Mutating an antibody Fv against a MIP18 family-like domain

The target is a MIP18 family-like domain-containing protein from Hyphomicrobiales: MGGKLERLVEIALRDVLDPEMGRSVVDLGLIYDIAATPEGQVGIVMTTTIRGCPLSGFLKEAVAAVAAGVDGVATVEVTLTYEPLWEPAMIAAE

The starting Fv, numbered sequentially along each of its heavy and light chains: VH: EVKLQESGAELVKPGASVKLSCKASGYTYSSFRVDWVKQRPGQGLEWIGNILSIIGNINYNEKFKNKATLTVDTSSSTAYMQLSSLTSDDSAVYYCARLFIDFEGGKIIKKYFWGQGTSVTVSS VL: DIVMTQSQKFMSTSVGDRVSITCKASQNIEDIVSWYQQKPGKSPKPLIYWASNRYTGVPDRFTGSRSGTDFTLTISNVQSEDLADYFCEQYDDRPRTFGAGTKLELK

Backbone model:
């Protein structure tokens, strides 16, 4: 159950574009983890392309709102981290 | 109660542009995402794209990237779609569909509505 | 683009019947399918998400199911208000795509 909801959240998050690079946060590798319970409690761990990005708060809010819009999601918690720091090698090859 | 009102029917000449609107009223929820969909008579639905109002992100179906321009005016709760360089292939009914989200005491309250549609006729 | 094929353009039925409307995806999309109802002159109304989950307010007589890439919307005990066009939609990959629709008509 968690895997299906996690995938649906990932699909929805492709619509969230990084304001600096204009590409999907998913494709850029900015989403480090998505974890969901069978009850629909969703946790997301994310980063930004640079530490201290002035738009990080809006990006975090957008990620939370998009995840909340997925059917089956009851709660959302988004955590911003810089461990590890993002690097270009994290961009999705496909 | 949330209501979506799309702009009225348009009769336009080939080569012109038209700007369609989708206004939300009677709500206390934040409008977050607006999807636009095209429906030609006897045809299926085609997803044009969406706009995420919080950060202004726009996602286009590649087919419509050079045809449609999506914007929002958050102060009036109105989403817009401009269609440019109109041809007879652009004659269709265009729908907006809006996702409203609010957070109350840790609970997610969401509603997804379709507008009534706007008919665009491009006369040659 | 992922093609969603609804091979039946029209289906005839009678009130009280059981009818099944099918939609085939051109590739594996798991359960990432929605169904919509559209009456003449009206906007689409969401019925089913994740292939089998009813939206709030949708009658129990509407059920969705999946077998591989084949998706089915079943209407049991058809009512006169169920006579409409029905569309499937995939949202597994961009762009989101729709079936061409199946019009349910009264015999």
């Amino acid at each position: 159950m968690g895997g299906k909801l996690e995938r649906l959240v990932e699909i929805a998050l492709r619509d969230v574009l990084d304001p600096e690079m204009g590409r999907s946060v998913v494709d850029l590798g900015l989403i480090y983890d998505i974890a969901a319970t069978p009850e629909g409690q969703v946790g997301i761990v994310m980063t930004t392309t640079i530490r201290g990005c002035p738009l990080s708060g809006f990006l975090k809010e957008a990620v939370a709102a998009v995840a909340a819009g997925v059917d089956g999601v009851a709660t959302v918690e988004v955590t911003l981290t810089y461990e590890p720091l993002w690097e270009p090698a994290m961009i999705a090859a496909e | 109660e949330v209501k979506l009102q799309e702009s009225g029917a348009e009769l336009v000449k080939p080569g012109a542009s038209v700007k369609l609107s989708c206004k939300a009223s009677g709500y206390t929820y934040s409008s977050f995402r607006v999807d636009w969909v095209k429906q030609r008579p006897g045809q299926g639905l085609e997803w044009i794209g969406n706009i995420l109002s919080i950060i202004g992100n726009i996602n286009y179906n590649e087919k419509f990237k050079n045809k449609a321009t999506l914007t929002v005016d958050t102060s009036s709760s109105t989403a817009y779609m401009q269609l440019s360089s109109l041809t007879s292939d652009d004659s269709a009914v265009y729908y907006c569909a809006r996702l409203f989200i609010d957070f109350e005491g840790g609970k997610i309250i969401k509603k997804y509505f379709w507008g009534q549609g706007t008919s665009v006729t491009v006369s040659s | 683009d992922i093609v969603m094929t609804q091979s039946q353009k029209f289906m005839s039925t009678s009130v009280g019947d059981r009818v099944s409307i099918t939609c085939k995806a051109s590739q594996n999309i798991e359960d990432i399918v929605s169904w919509y109802q559209q009456k003449p002159g009206k906007s689409p109304k969401p019925l089913i998400y994740w292939a089998s989950n009813r939206y709030t307010g949708v009658p129990d007589r509407f059920t969705g199911s999946r077998s591989g890439t084949d998706f089915t919307l079943t209407i049991s005990n058809v009512q006169s208000e169920d006579l409409a066009d029905y569309f499937c939609e995939q949202y597994d990959d961009r762009p989101r795509t729709f079936g061409a629709g199946t019009k349910l008509e009264l015999k």

All structures and binding outcomes here are computer predictions, not measurements.

Problem 1. How does the starting design respond to heavy Ile58Leu/Asn59Leu, in CDR-H2?

Solution. It is predicted to bind worse, and the start remains the running best. Heavy Asn59 lies against target Asp15 and hydrogen bonds to its backbone, while heavy Ile58 only grazes target Leu17. The mutant cannot be placed reliably, so its contacts are unknown. Leucine's side chain cannot hydrogen bond, which makes Asn59Leu a suspect, but this step does not separate the two mutations.

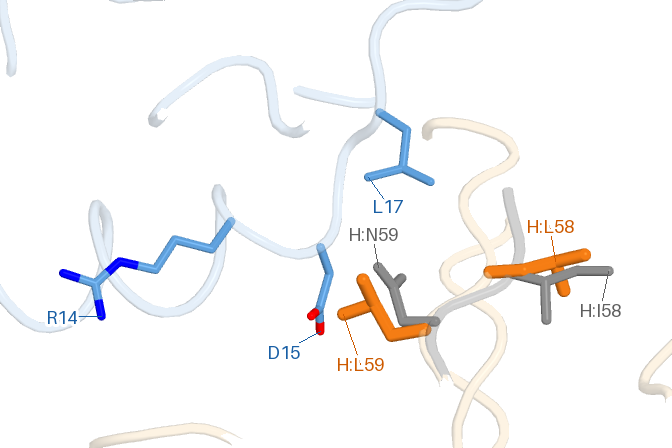
Heavy Ile58Leu/Asn59Leu overlaid on the earlier pose, with old side chains gray, new ones orange, and target Arg14, Asp15 and Leu17 blue. In every panel, a dashed line is a polar contact in that particular model; the description keeps to bonds found in a majority of the models.

Problem 2. What does heavy Ile55Asn, also in CDR-H2, do?

Solution. Predicted binding weakens, and the mutation is dropped. Isoleucine rests on Phe58, Leu59 and Ala62, a nonpolar face of a target helix. The asparagine variant has no dependable pose. An amide would give up water here with little to bond to in return, so the site probably needs a hydrophobic residue.

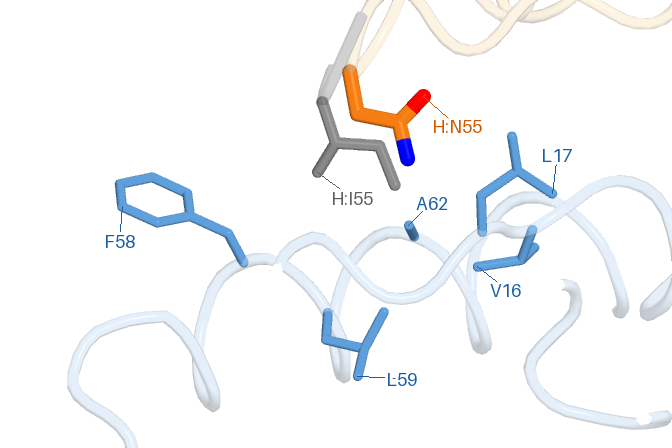
Heavy Ile55Asn with target Val16, Leu17, Phe58, Leu59 and Ala62.

Problem 3. What follows from light Tyr91Pro in CDR-L3?

Solution. This variant is also expected to bind worse and is set aside. The tyrosine only brushes target Leu8 and Ile11, and the proline variant's placement is uncertain. Such light contact hardly explains the loss. Proline restricts the backbone and lacks an amide hydrogen, so it may distort a loop whose Asp92 and Arg94 form salt bridges with target Arg7 and Asp15.

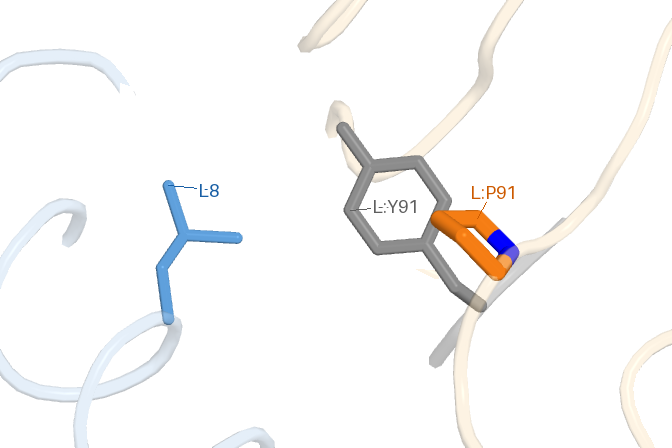
Light Tyr91Pro overlaid on the earlier pose, near target Leu8.

Problem 4. How does light Ile32Ala in CDR-L1 fare?

Solution. The prediction is for worse binding, so isoleucine stays. It sits against Leu8 on the target's first helix. No trustworthy arrangement emerges with alanine, whose methyl group is probably too short to preserve that hydrophobic contact.

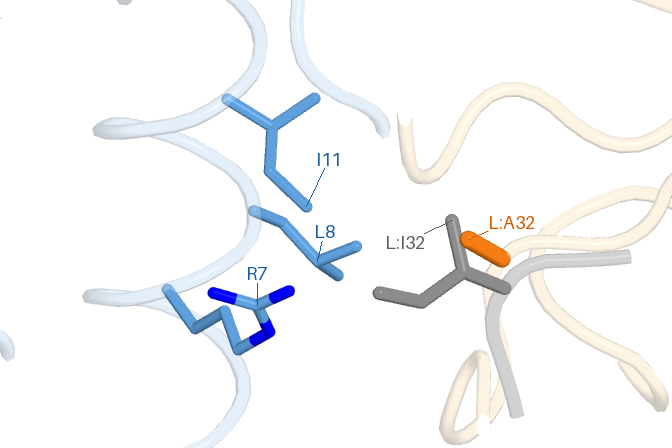
Light Ile32Ala overlaid on the earlier pose, with target Arg7, Leu8 and Ile11.

Problem 5. What happens next door, with light Asp31Asn?

Solution. The mutant is predicted to bind worse, leaving the start as the running best. The aspartate lies against target Lys4 and makes a salt bridge with it. Asparagine has nearly the same shape but no charge. Although the mutant's position is unresolved, this comparison suggests that the charge matters.

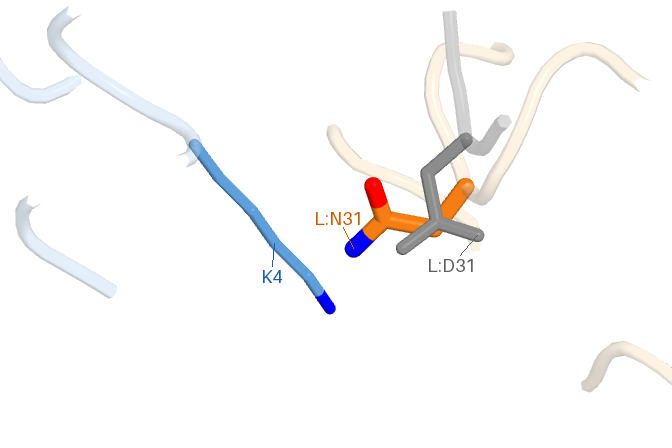
Light Asp31Asn beside target Lys4.

Problem 6. What is the effect of reversing a charge in CDR-H3 with heavy Lys107Glu?

Solution. The design is predicted to bind better and becomes the running best. Neither lysine nor glutamate keeps a steady contact with the target. In another loop, heavy Asn57 gains a hydrogen bond to the backbone of target Asp15. Altered electrostatics or loop shape might settle the complex, but contacts at position 107 do not explain the gain.

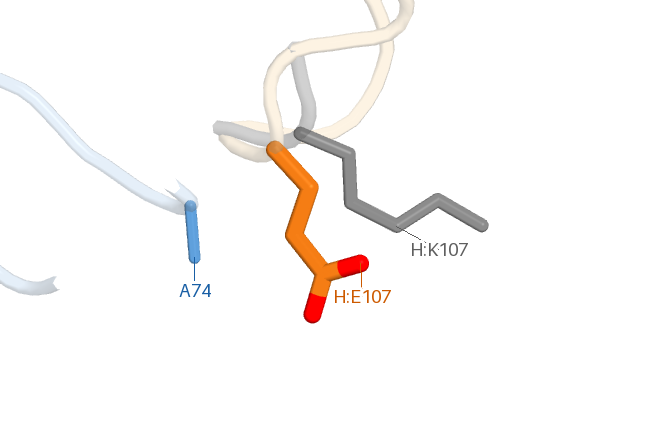
Heavy Lys107Glu near target Ala74.

Problem 7. With Glu107 carried forward, what does heavy Asn57Gln do in CDR-H2?

Solution. Modelled binding is far worse, and asparagine is retained. It hydrogen bonds to the backbone of target Asp15 and Leu17 and nestles against Leu17. The glutamine variant yields no reliable complex. It carries the same amide one methylene farther out, so the likely problem is geometry: backbone partners have little freedom to move to meet it.

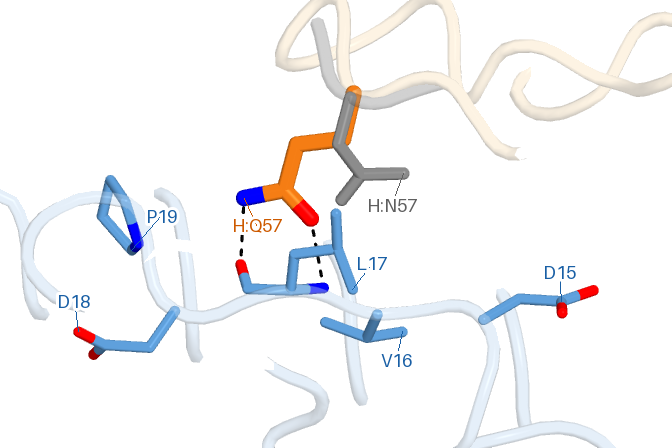
Heavy Asn57Gln beside the target stretch from Asp15 to Pro19.

Problem 8. How does heavy Ile55Leu compare with the running best?

Solution. Predicted binding is about the same, so Ile55 stays. In the running best it touches target Pro19, Leu59 and Ala62, whereas leucine touches Phe58 and Leu59. Heavy Ile54 picks up target Phe58, and heavy Asn57 loses its bond to the Asp15 backbone. Taken with the asparagine in step 2, this suggests that hydrophobicity matters more here than exact branching.

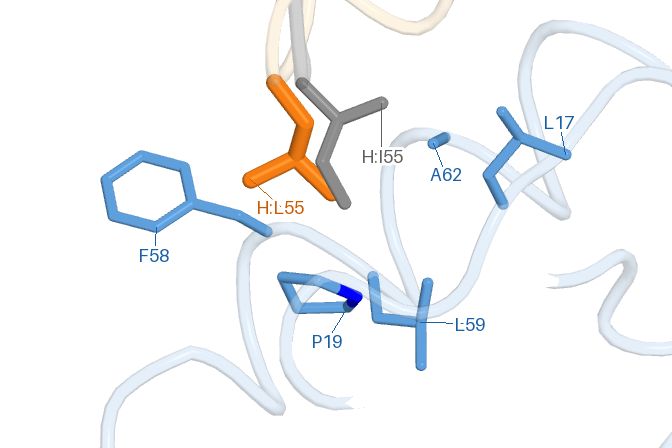
Heavy Ile55Leu with target Leu17, Pro19, Phe58, Leu59 and Ala62.

Problem 9. What comes of heavy Glu107His in CDR-H3?

Solution. Histidine is predicted to bind worse, and glutamate stays. The ring just reaches target Ala74 and Thr75, where glutamate has no lasting contact, while heavy Asn57 loses its bond to the Asp15 backbone. That bond also disappears in step 8 at no evident cost, so it is an incomplete explanation. Glutamate's lead over both lysine and histidine may reflect an indirect benefit of negative charge.

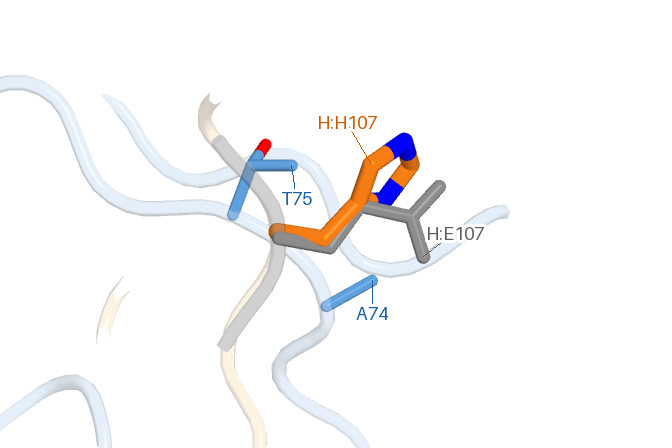
Heavy Glu107His near target Ala74 and Thr75.

Problem 10. What about light Tyr49Asp, in the framework just before CDR-L2?

Solution. Predicted binding drops sharply, and the running best is unchanged. The tyrosine lies against Asp71 in a target loop. The mutant cannot be positioned with confidence, but it would replace a broad ring with a short carboxylate beside another carboxylate. Lost packing and charge repulsion are both plausible causes.

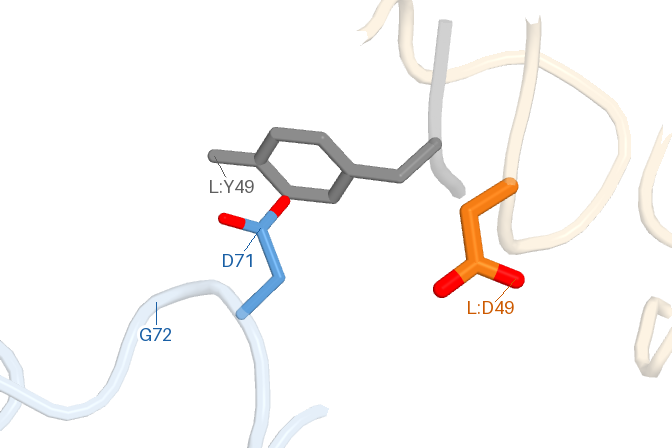
Light Tyr49Asp with target Asp71 and Gly72.

Problem 11. How does light Tyr55Lys/Asp93Ser, in CDR-L2 and CDR-L3 respectively, turn out?

Solution. The pair is predicted to bind better, and both mutations enter the running best. Light Tyr55 touches and hydrogen bonds to target Asp71, and lysine replaces this with a salt bridge. Position 93 has no steady target contact as either aspartate or serine. The new charge pair is an appealing explanation, but neither mutation is tried alone, so the credit cannot be assigned.

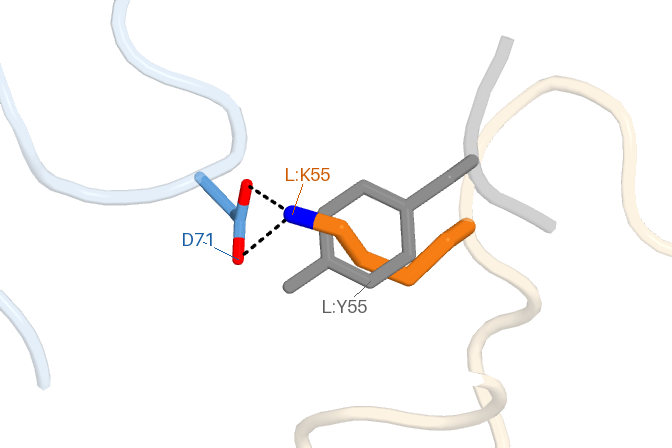
Light Tyr55Lys beside target Asp71.

Problem 12. What does heavy Val34Ala in CDR-H1 do?

Solution. Binding is predicted to improve, and this becomes the running best. Neither residue makes steady contact with the target. Elsewhere, heavy Phe103 gains contact with target Ala64, and heavy Phe32 loses contact with target Ala65. The smaller side chain may let neighboring loops sit differently on that helix, though the contacts do not establish a cause.

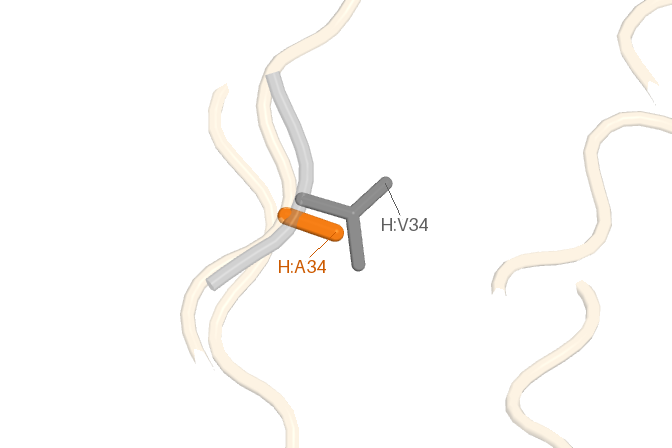
Heavy Val34Ala, with no target residue close enough to draw.

Problem 13. How does light Trp50Phe in CDR-L2 compare?

Solution. There is little change in predicted binding, and tryptophan stays. In the running best it covers target Met1, Leu5 and Leu8, while phenylalanine meets Lys4 and Leu8. Light Tyr49 gains contact with Leu8, but light Ile32 loses it, light Asp31 loses its salt bridge to Lys4, and heavy Ile101 leaves target Ala65. Either ring seems to serve, and the contacts do not show how those losses are offset.

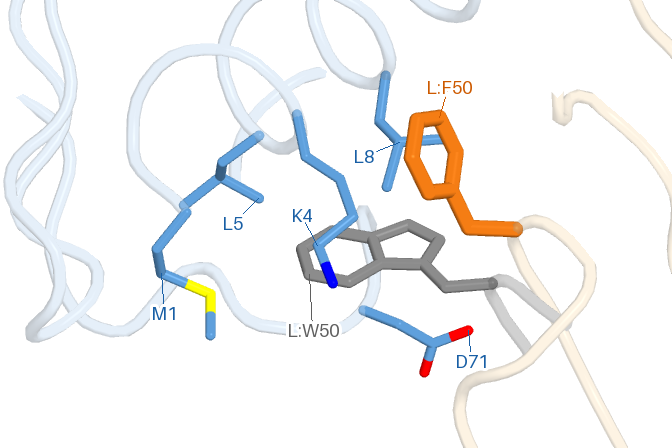
Light Trp50Phe with target Met1, Lys4, Leu5, Leu8 and Asp71.

Problem 14. What is the result of heavy Asn57Leu in CDR-H2?

Solution. The variant is expected to bind far worse and is discarded. Leucine is close to asparagine in size but cannot make its side-chain hydrogen bonds to the backbone of target Asp15 and Leu17, and no reliable pose is found. Glutamine keeps the amide, leucine keeps the approximate length, and both lose heavily, so the site appears to need both features.

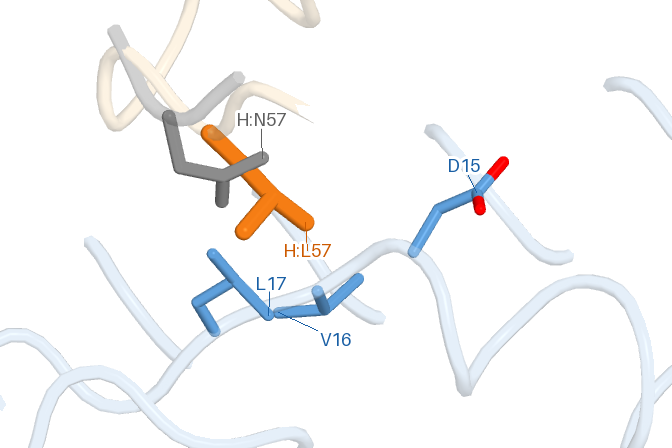
Heavy Asn57Leu overlaid on the earlier pose, with target Asp15, Val16 and Leu17.

Problem 15. What does heavy Ile58Val do in the same loop?

Solution. It is predicted to bind better and is kept. Valine, like isoleucine, only skims target Leu17, while heavy Phe103 in CDR-H3 gains contact with target Ala65. The local contacts do not explain the gain. Trimming a carbon while keeping the beta branch may subtly adjust the loop between heavy Asn57 and Asn59.

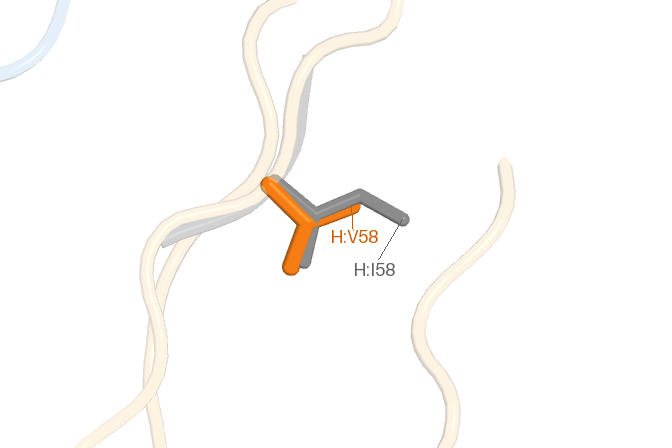
Heavy Ile58Val, with no target residue near enough to show.

The best design overall carries heavy Val34Ala/Ile58Val/Lys107Glu and light Tyr55Lys/Asp93Ser. It is predicted to bind far better than the start, with a confidently modelled interface.

Its sequence: VH: EVKLQESGAELVKPGASVKLSCKASGYTYSSFRADWVKQRPGQGLEWIGNILSIIGNVNYNEKFKNKATLTVDTSSSTAYMQLSSLTSDDSAVYYCARLFIDFEGGEIIKKYFWGQGTSVTVSS VL: DIVMTQSQKFMSTSVGDRVSITCKASQNIEDIVSWYQQKPGKSPKPLIYWASNRKTGVPDRFTGSRSGTDFTLTISNVQSEDLADYFCEQYDSRPRTFGAGTKLELK

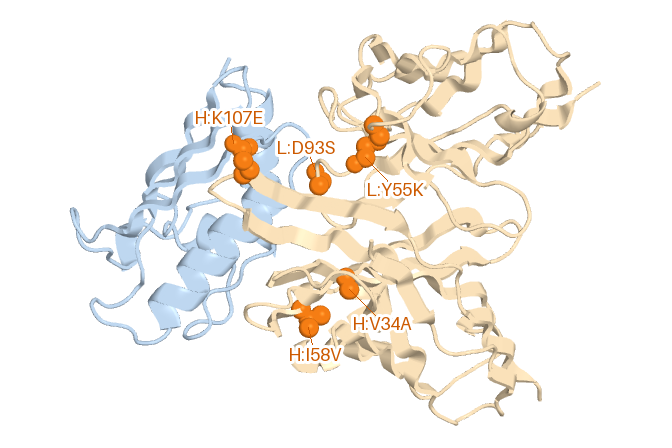
The final complex, with the target pale blue, the binder pale orange and side chains that differ from the start as orange spheres.

For this target, the predictions favor short amides facing the backbone around Asp15 and Leu17: asparagine at heavy 57 and, less certainly, at heavy 59. They favor hydrophobic side chains on the helices, with isoleucine or leucine at heavy 55, isoleucine at light 32, and tryptophan or phenylalanine at light 50. Target Lys4 is best met by aspartate at light 31, and target Asp71 by tyrosine at light 49 and probably lysine at light 55.

Other modelled contacts go untested by mutation. Heavy Leu99, Ile101, Phe103, Ile108 and Lys110 cover the target from Ala64 to Thr75, heavy Leu52 and Ile54 add nonpolar contact, and heavy Asn50 hydrogen bonds to Asp15. Light Asp92 and Arg94 pair with target Arg7 and Asp15.

The predictions argue against glutamine or leucine at heavy 57, asparagine at heavy 55 or light 31, alanine at light 32, aspartate at light 49 and proline at light 91. They favor keeping the main contacts and tuning residues with little or no direct contact, as with heavy Ala34, Val58 and Glu107.